Designing a nanobody against a bacterial nucleotidyltransferase domain

A phenylalanine on one of the target's helices was the landmark of this site, with a histidine from another helix nearby and glutamates around the edge. The target was a bacterial polymerase beta nucleotidyltransferase domain-containing protein, and the binder was a 112-residue nanobody. All structures and outcomes here came from computation, not from experiment.

Target sequence: MNKIIYLISTHINIFELFTEVYIFGSIVKNSEFPNDIDLLLVYEEYTKEIENEKNIIDEFLATLFKLEIDITLLSEKELMQTNFLEKISFNYQKLK

Starting nanobody: EVQLVESGGGLVQAGGSLRLSCVASGIPLETTAMAWYRQPPGNERDWVATIFKDYIVYADSVKGRFTVSRDNAKNTLYLQMNSLEPEDTATYYCWDLASDIWGQGTLVTVSS

The two are predicted to dock like this:
Amino acid sequence: MNKIIYLISTHINIFELFTEVYIFGSIVKNSEFPNDIDLLLVYEEYTKEIENEKNIIDEFLATLFKLEIDITLLSEKELMQTNFLEKISFNYQKLK
Amino acid sequence: EVQLVESGGGLVQAGGSLRLSCVASGIPLETTAMAWYRQPPGNERDWVATIFKDYIVYADSVKGRFTVSRDNAKNTLYLQMNSLEPEDTATYYCWDLASDIWGQGTLVTVSS
Repeated sequence: MNKIIYLISTHINIFELFTEVYIFGSIVKNSEFPNDIDLLLVYEEYTKEIENEKNIIDEFLATLFKLEIDITLLSEKELMQTNFLEKISFNYQKLK
Repeated sequence: EVQLVESGGGLVQAGGSLRLSCVASGIPLETTAMAWYRQPPGNERDWVATIFKDYIVYADSVKGRFTVSRDNAKNTLYLQMNSLEPEDTATYYCWDLASDIWGQGTLVTVSS
């Protein structure tokens, strides 16, 4: 298992406010030399707490791995409506 | 060079409390992502809690019973353990997540 994916997975509770979490992009396609860490965080209702938690997660992971962190936020409704997972060709790992 | 030294472990009866300490040198704990892990006898290390600045997250098994805190003046991380159960018996480690540096651990034994 990729060390980055492993460490994020053992800390899954950092995503407590989110209903689903996906990791995708170069880290899933080529785990040896990822350029960045791409995350999709899914929420039910957008709140100030969701915004704040996303910012904390961004800073935490960037500090931990010293890589660019690209976070996409979608509501459950938006996830269904945009076909986001199909657009990334189902190249992801669902962490939550 | 980063060094982490855990202390405060010991024998305690179920329902009791202990406070563990992790004294750090070579890093400022205030801005370092730190974790507590534990290794039960004969088992793998389990994540307990992580602290990064004012952000603290706990494993479900200890939520509500354990509290992490930090004294920046002493560069010391604490784990307050309340309502201890025999299943909490383990060697407890503090860990600098970014540098992958671990302390030597402190043994906590919870008797029934």

Positions are numbered sequentially along each chain, not by an antibody scheme. In the starting model, the binder's A33, T50, F52 and L97 gathered around that phenylalanine, target F60, while T50 also hydrogen-bonded to the histidine, H11. Each variant was built on the best design so far, called the baseline, and compared with it.

1. Given A to V at position 33, in CDR1, the variant was expected to roughly equal the baseline in binding the target. The binder's alanine had touched target F60, and the larger valine reached T63 and L64 as well. Elsewhere, a salt bridge from binder K63 to target E16 disappeared. There was room for a branched side chain, but the extra contact brought no net gain, and the baseline stayed.

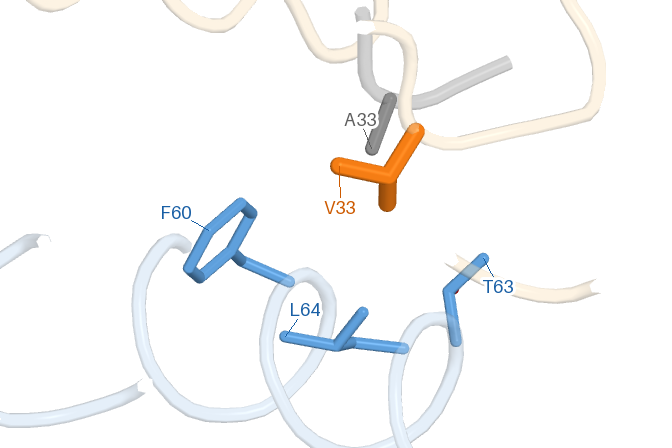
A to V at position 33 beside target F60, T63 and L64, with the old side chain in gray, the new one in orange and the target's residues in blue. The close-ups each come from a single predicted structure, whose polar contacts are dashed; the text goes by what most predictions agree on, which may be fewer bonds.

2. Two CDR2 mutations came together, T to I at position 50 and K to N at position 53, and the predicted hold on the target was far looser. Binder T50 had hydrogen-bonded to target H11 and lain against F60, while K53 had formed a salt bridge with target E59. Isoleucine has no hydroxyl and asparagine no charge, so either could have been costly. The variant could not be placed reliably on the target, and the pair was dropped.

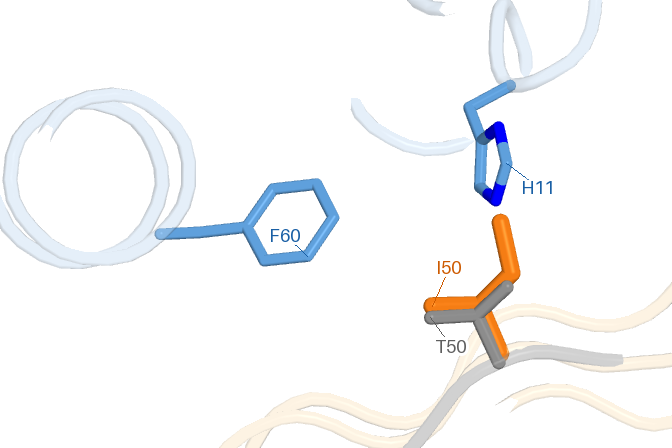
T to I at position 50, overlaid on the baseline pose, with target H11 and F60.

3. With F to Y at position 52 in CDR2 and A to N at position 98 in CDR3, modelled engagement of the target waned sharply. Binder F52 had rested on target E59, F60 and T63, whereas A98 had only grazed L64. Both mutations made a nonpolar side chain more polar, which may have suited this greasy patch poorly. No trustworthy pose emerged to test that idea, and neither was kept.

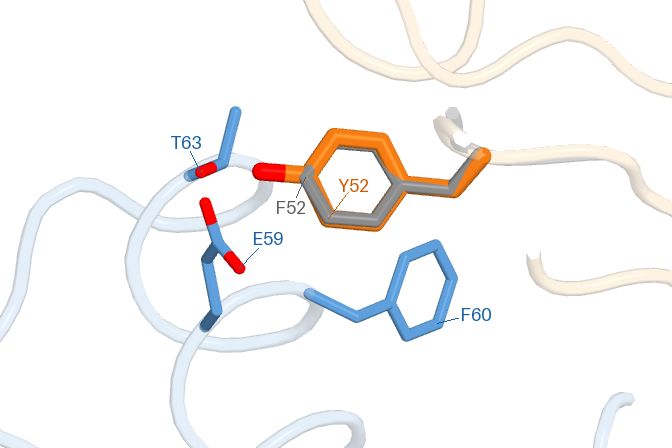
F to Y at position 52, overlaid on the baseline pose, with target E59, F60 and T63.

4. With A to M at position 59, in CDR2, the variant was expected to bind about as well as the baseline. Both the old and the new residue merely brushed target N13. Methionine's extra length found nothing to press against, suggesting that this position lay at the fringe of the interface. Alanine was retained.

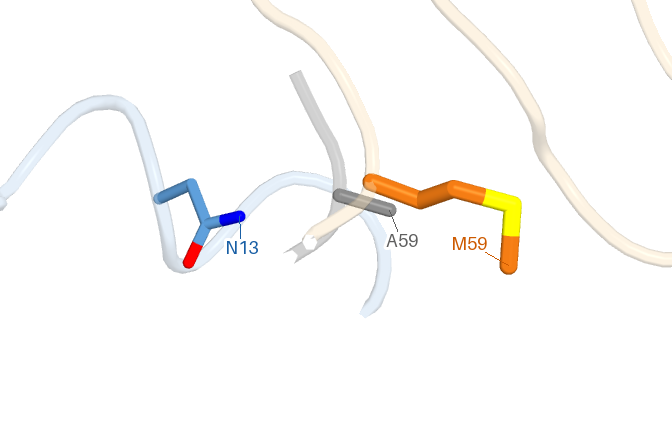
A to M at position 59, near target N13.

5. The mutations were F to E at position 52 and Y to F at position 55, and the computed hold was much looser. Binder Y55 had lain against target I14, E53 and I56, hydrogen-bonding to E53 and to the backbone of I14. Phenylalanine removed its hydroxyl, while glutamate replaced the F52 ring with a negative charge where the target presented E59 and F60. Both were plausible liabilities, but the binding mode was uncertain and their effects could not be separated. The baseline stood.

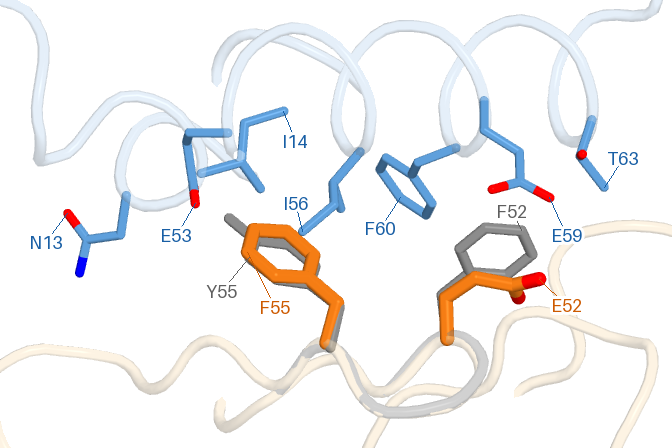
Y to F at position 55 and F to E at position 52, overlaid on the baseline pose, with target residues including I14, E53, E59 and F60.

6. Predicted engagement weakened when F to Y at position 52 was made alone. The only addition was a hydroxyl on the ring that had rested on target E59, F60 and T63, yet the model no longer settled on a dependable pose. Perhaps the hydroxyl lacked room or a partner. The setback was smaller than in variant 3, hinting that the asparagine at position 98 had added a cost there. Phenylalanine stayed.

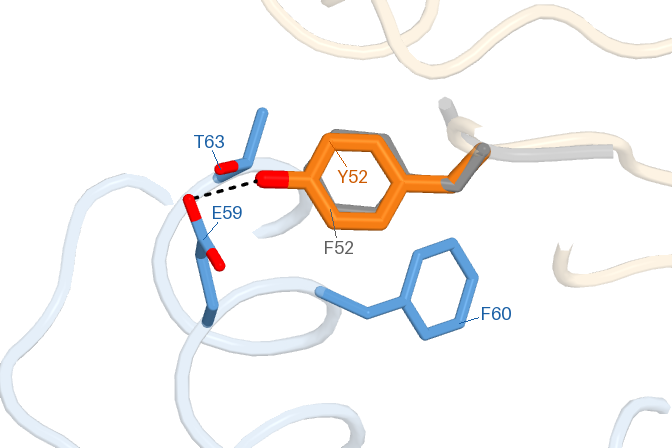
F to Y at position 52, with target E59, F60 and T63.

7. Given V to L at position 57, in CDR2, the variant was expected to surpass the baseline by a wide margin. Valine had contacted target N13 and I14, whereas the longer leucine spanned I14 and H11. In CDR3, W95 gained contact with target Y6, and the backbone of L97 hydrogen-bonded to target K3. Meanwhile, binder Y55 lost its packing on I14 and its hydrogen bond to E53, and binder D60 lost its bond to N13. A better nonpolar fit, with some resettling of the interface, seems to have outweighed those losses. This became the baseline.

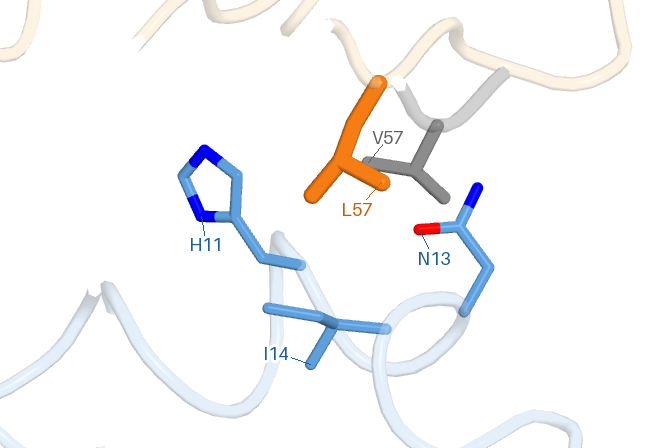
V to L at position 57, with target H11, N13 and I14.

8. The mutation was L to H at position 57, and the predicted grip was far looser. Leucine had offered a flexible hydrocarbon surface to target H11 and I14. Histidine's flat, polar ring was probably a poor substitute, although no reliable pose was available to show how it sat. Leucine was kept.

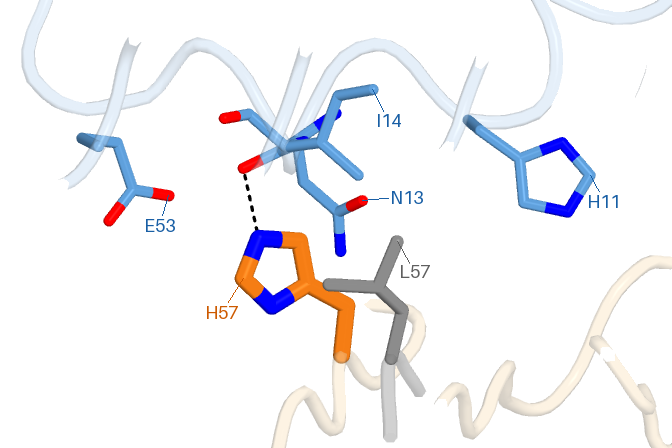
L to H at position 57, with target H11, N13, I14 and E53.

9. With L to F at position 97 and A to K at position 98, both in CDR3, computed engagement fell steeply. Both original residues had leaned on target L64, and the backbone of L97 had bonded to target K3. A bulky ring could have crowded this spot, and a lysine could have been unwelcome beside a hydrophobic residue. The complex was too uncertain to distinguish these explanations, and both mutations were discarded.

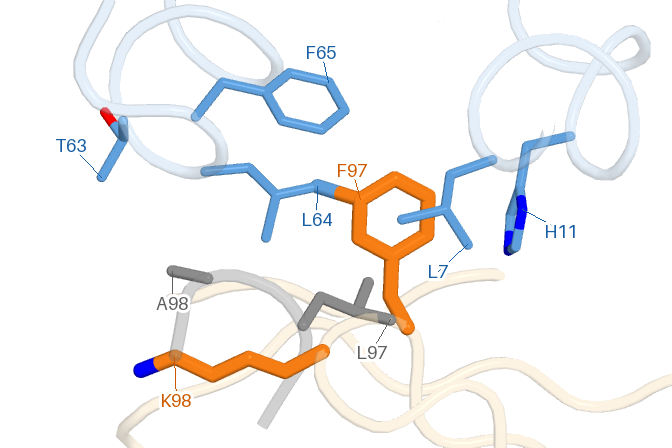
L to F at position 97 and A to K at position 98, with target residues including L7, T63 and L64.

10. Given Y to E at position 55 and Y to L at position 58, the variant was expected to fall far short of the baseline. Binder Y55 had packed against target I56, which glutamate scarcely reached. Position 58 kept its hydrogen bond to target N13, made through the backbone, but the CDR3 contacts with target Y6 and K3 vanished. Repulsion between the new glutamate and target E53 was a reasonable suspect, though the leucine may have contributed. Neither was carried forward.

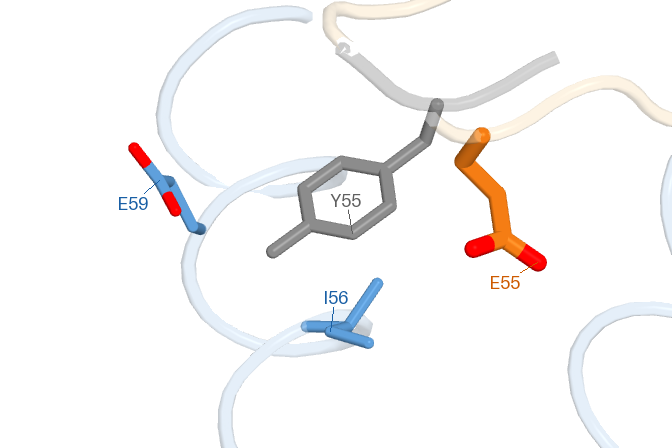
Y to E at position 55, with target I56 and E59.

11. The mutation was Y to K at position 55, and the modelled hold was tighter. Where tyrosine had rested on target I56, lysine lay against I14 and formed a salt bridge with E53. Binder A33 picked up target F60, and L57 picked up N13. The backbone bond from binder Y58 to N13 was lost, as were the CDR3 contacts with Y6 and K3, so these were apparently dispensable. Lysine probably suited the spot because its hydrocarbon stem could cover nonpolar surface while its charged tip met an acid. This became the baseline.

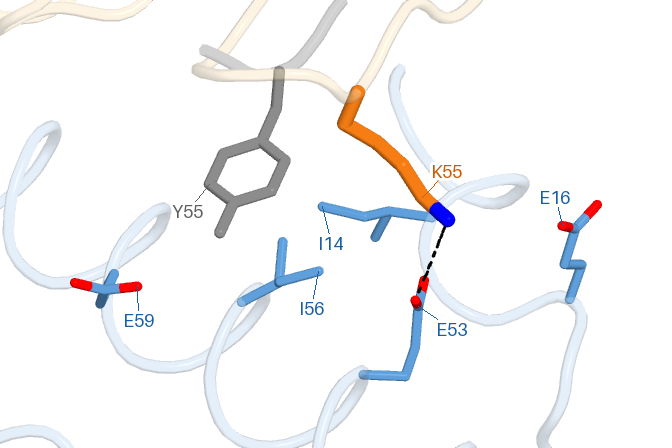
Y to K at position 55, with target I14, E16, E53, I56 and E59.

12. With A to V at position 33 and L to G at position 97, predicted engagement intensified. Valine again extended the contact from target F60 to T63 and L64, while glycine gave up leucine's packing on L64 and only skimmed the helix. Binder W95 now reached L64, F52 reached target I56, and the framework residue W47 hydrogen-bonded to H11. Removing the leucine may have let its neighbours settle closer. However, valine alone had been neutral on an earlier baseline and glycine was never tried alone, so the gain belonged to the pair. Both entered the baseline.

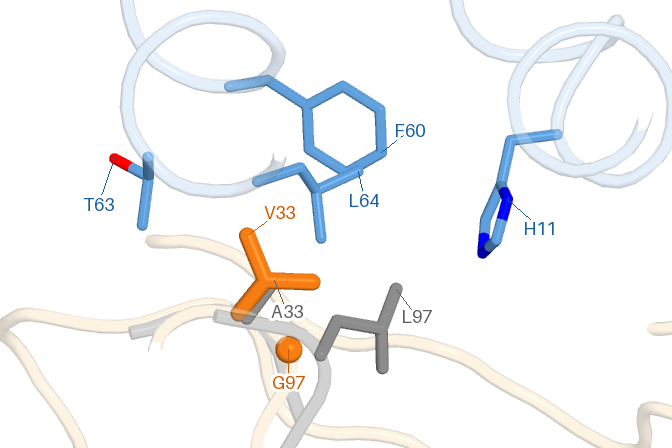
A to V at position 33 and L to G at position 97, with target H11, F60, T63 and L64.

13. Given F to L at position 52, the variant was expected to bind far less well than the baseline. Phenylalanine had covered target I56, E59 and F60, but leucine no longer reached I56. The backbone bond from binder Y58 to target N13 returned without making up the difference. Being hydrophobic was apparently not enough here, and the ring's broad, flat face may have mattered. Phenylalanine was retained.

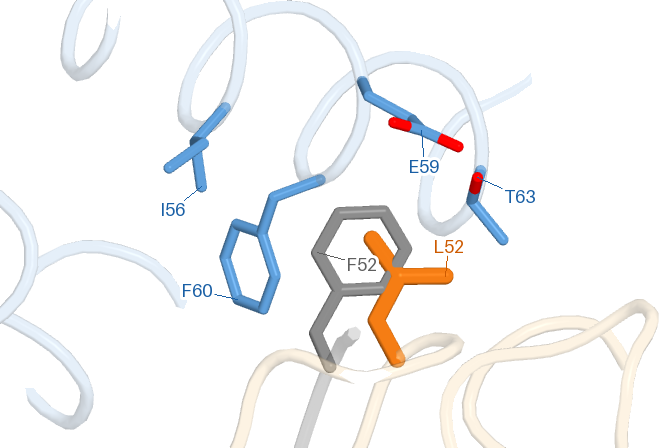
F to L at position 52, with target I56, E59, F60 and T63.

14. The mutation was L to Y at position 57, and the predicted hold was looser. Tyrosine kept leucine's contacts with target N13 and I14 but lost H11. Binder T50 gained contact with target F60, while F52 slipped off I56. Taken with the histidine result, this suggested that an aliphatic side chain fitted here better than a polar ring. The baseline was unchanged.

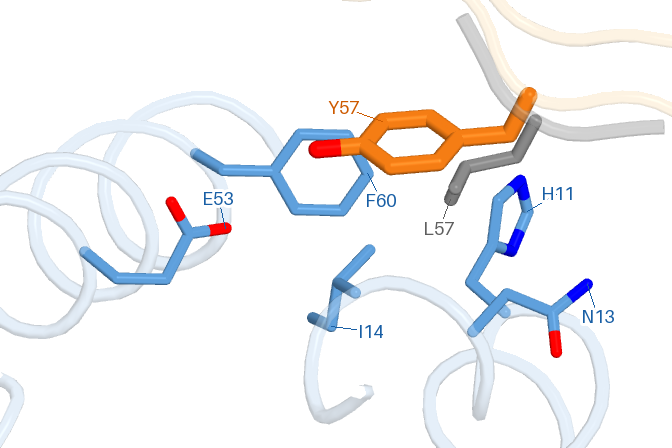
L to Y at position 57, with target residues including H11, N13 and I14.

15. With F to W at position 52 and Y to F at position 58, modelled engagement dropped greatly. Tryptophan touched the same target residues as phenylalanine, I56, E59 and F60, and position 58 remained only marginally in contact with N13. Binder W47 lost its hydrogen bond to H11. The larger ring may have nudged the binder out of place, but the contacts did not explain so large a decline or show which mutation caused it. Both were dropped.

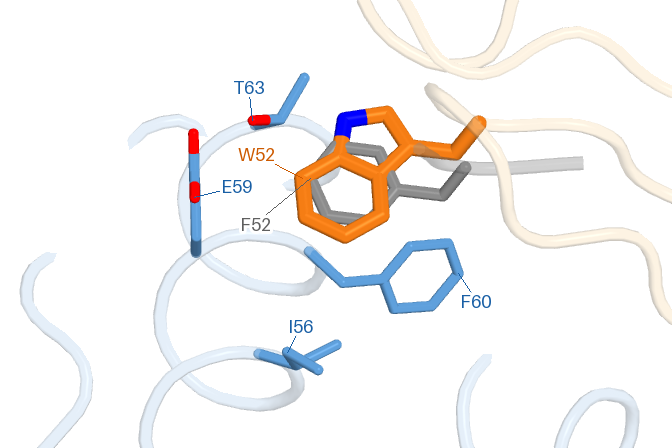
F to W at position 52, with target I56, E59, F60 and T63.

16. Given F to Y at position 52, now on the updated baseline, the variant was expected to fall short in binding the target. Tyrosine kept target E59 and F60 but exchanged I56 for T63. The hydroxyl may have shifted the ring off its preferred nonpolar seat. This agreed with variant 6, and phenylalanine remained.

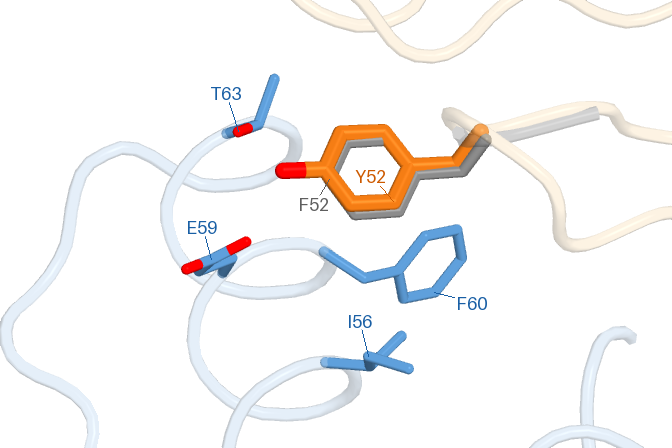
F to Y at position 52, with target I56, E59, F60 and T63.

The best design overall was variant 12, which carried A to V at position 33, Y to K at position 55, V to L at position 57 and L to G at position 97. It was predicted to bind far better than the starting nanobody, with a confidently modelled interface.

Final sequence: EVQLVESGGGLVQAGGSLRLSCVASGIPLETTVMAWYRQPPGNERDWVATIFKDKILYADSVKGRFTVSRDNAKNTLYLQMNSLEPEDTATYYCWDGASDIWGQGTLVTVSS

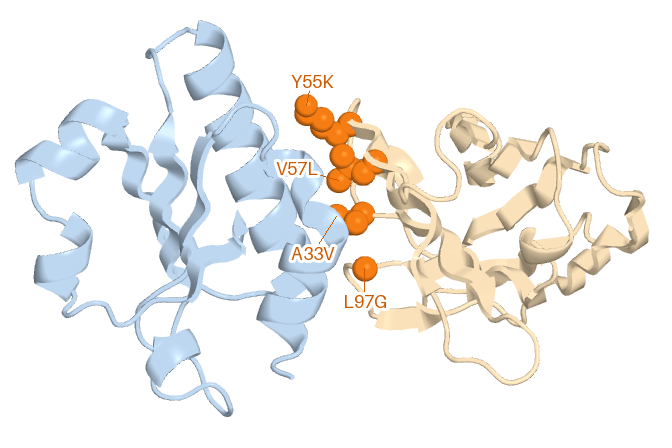
The final complex, with the target in pale blue, the binder in pale orange and the side chains that differ from the start as orange spheres.

The predictions favored a nonpolar core with matched charges around it. On the binder, phenylalanine at position 52 covered target I56, E59 and F60, and leucine at position 57 fitted against H11, N13 and I14. Valine at position 33, paired with glycine at position 97, met F60, T63 and L64, while W95 covered L7 and L64. Binder W47 and T50 both hydrogen-bonded to target H11. At the rim, binder K55 formed salt bridges with target E16 and E53, and K53 with E59. In CDR3, D100 paired with target K3, and the backbone of A98 bonded to K66. Of these positions, 52, 55 and 57 had the clearest support from single mutations.

The predictions argued against tyrosine or leucine at position 52 and against histidine or tyrosine at position 57. With less certainty, because these came in pairs, they also disfavored tryptophan at 52, an acid at 52 or 55, giving up T50 and K53 together, and combining bulk and charge at 97 and 98. Above all, they favored closely fitted side chains on the target's hydrophobic patches and lysines facing its glutamates.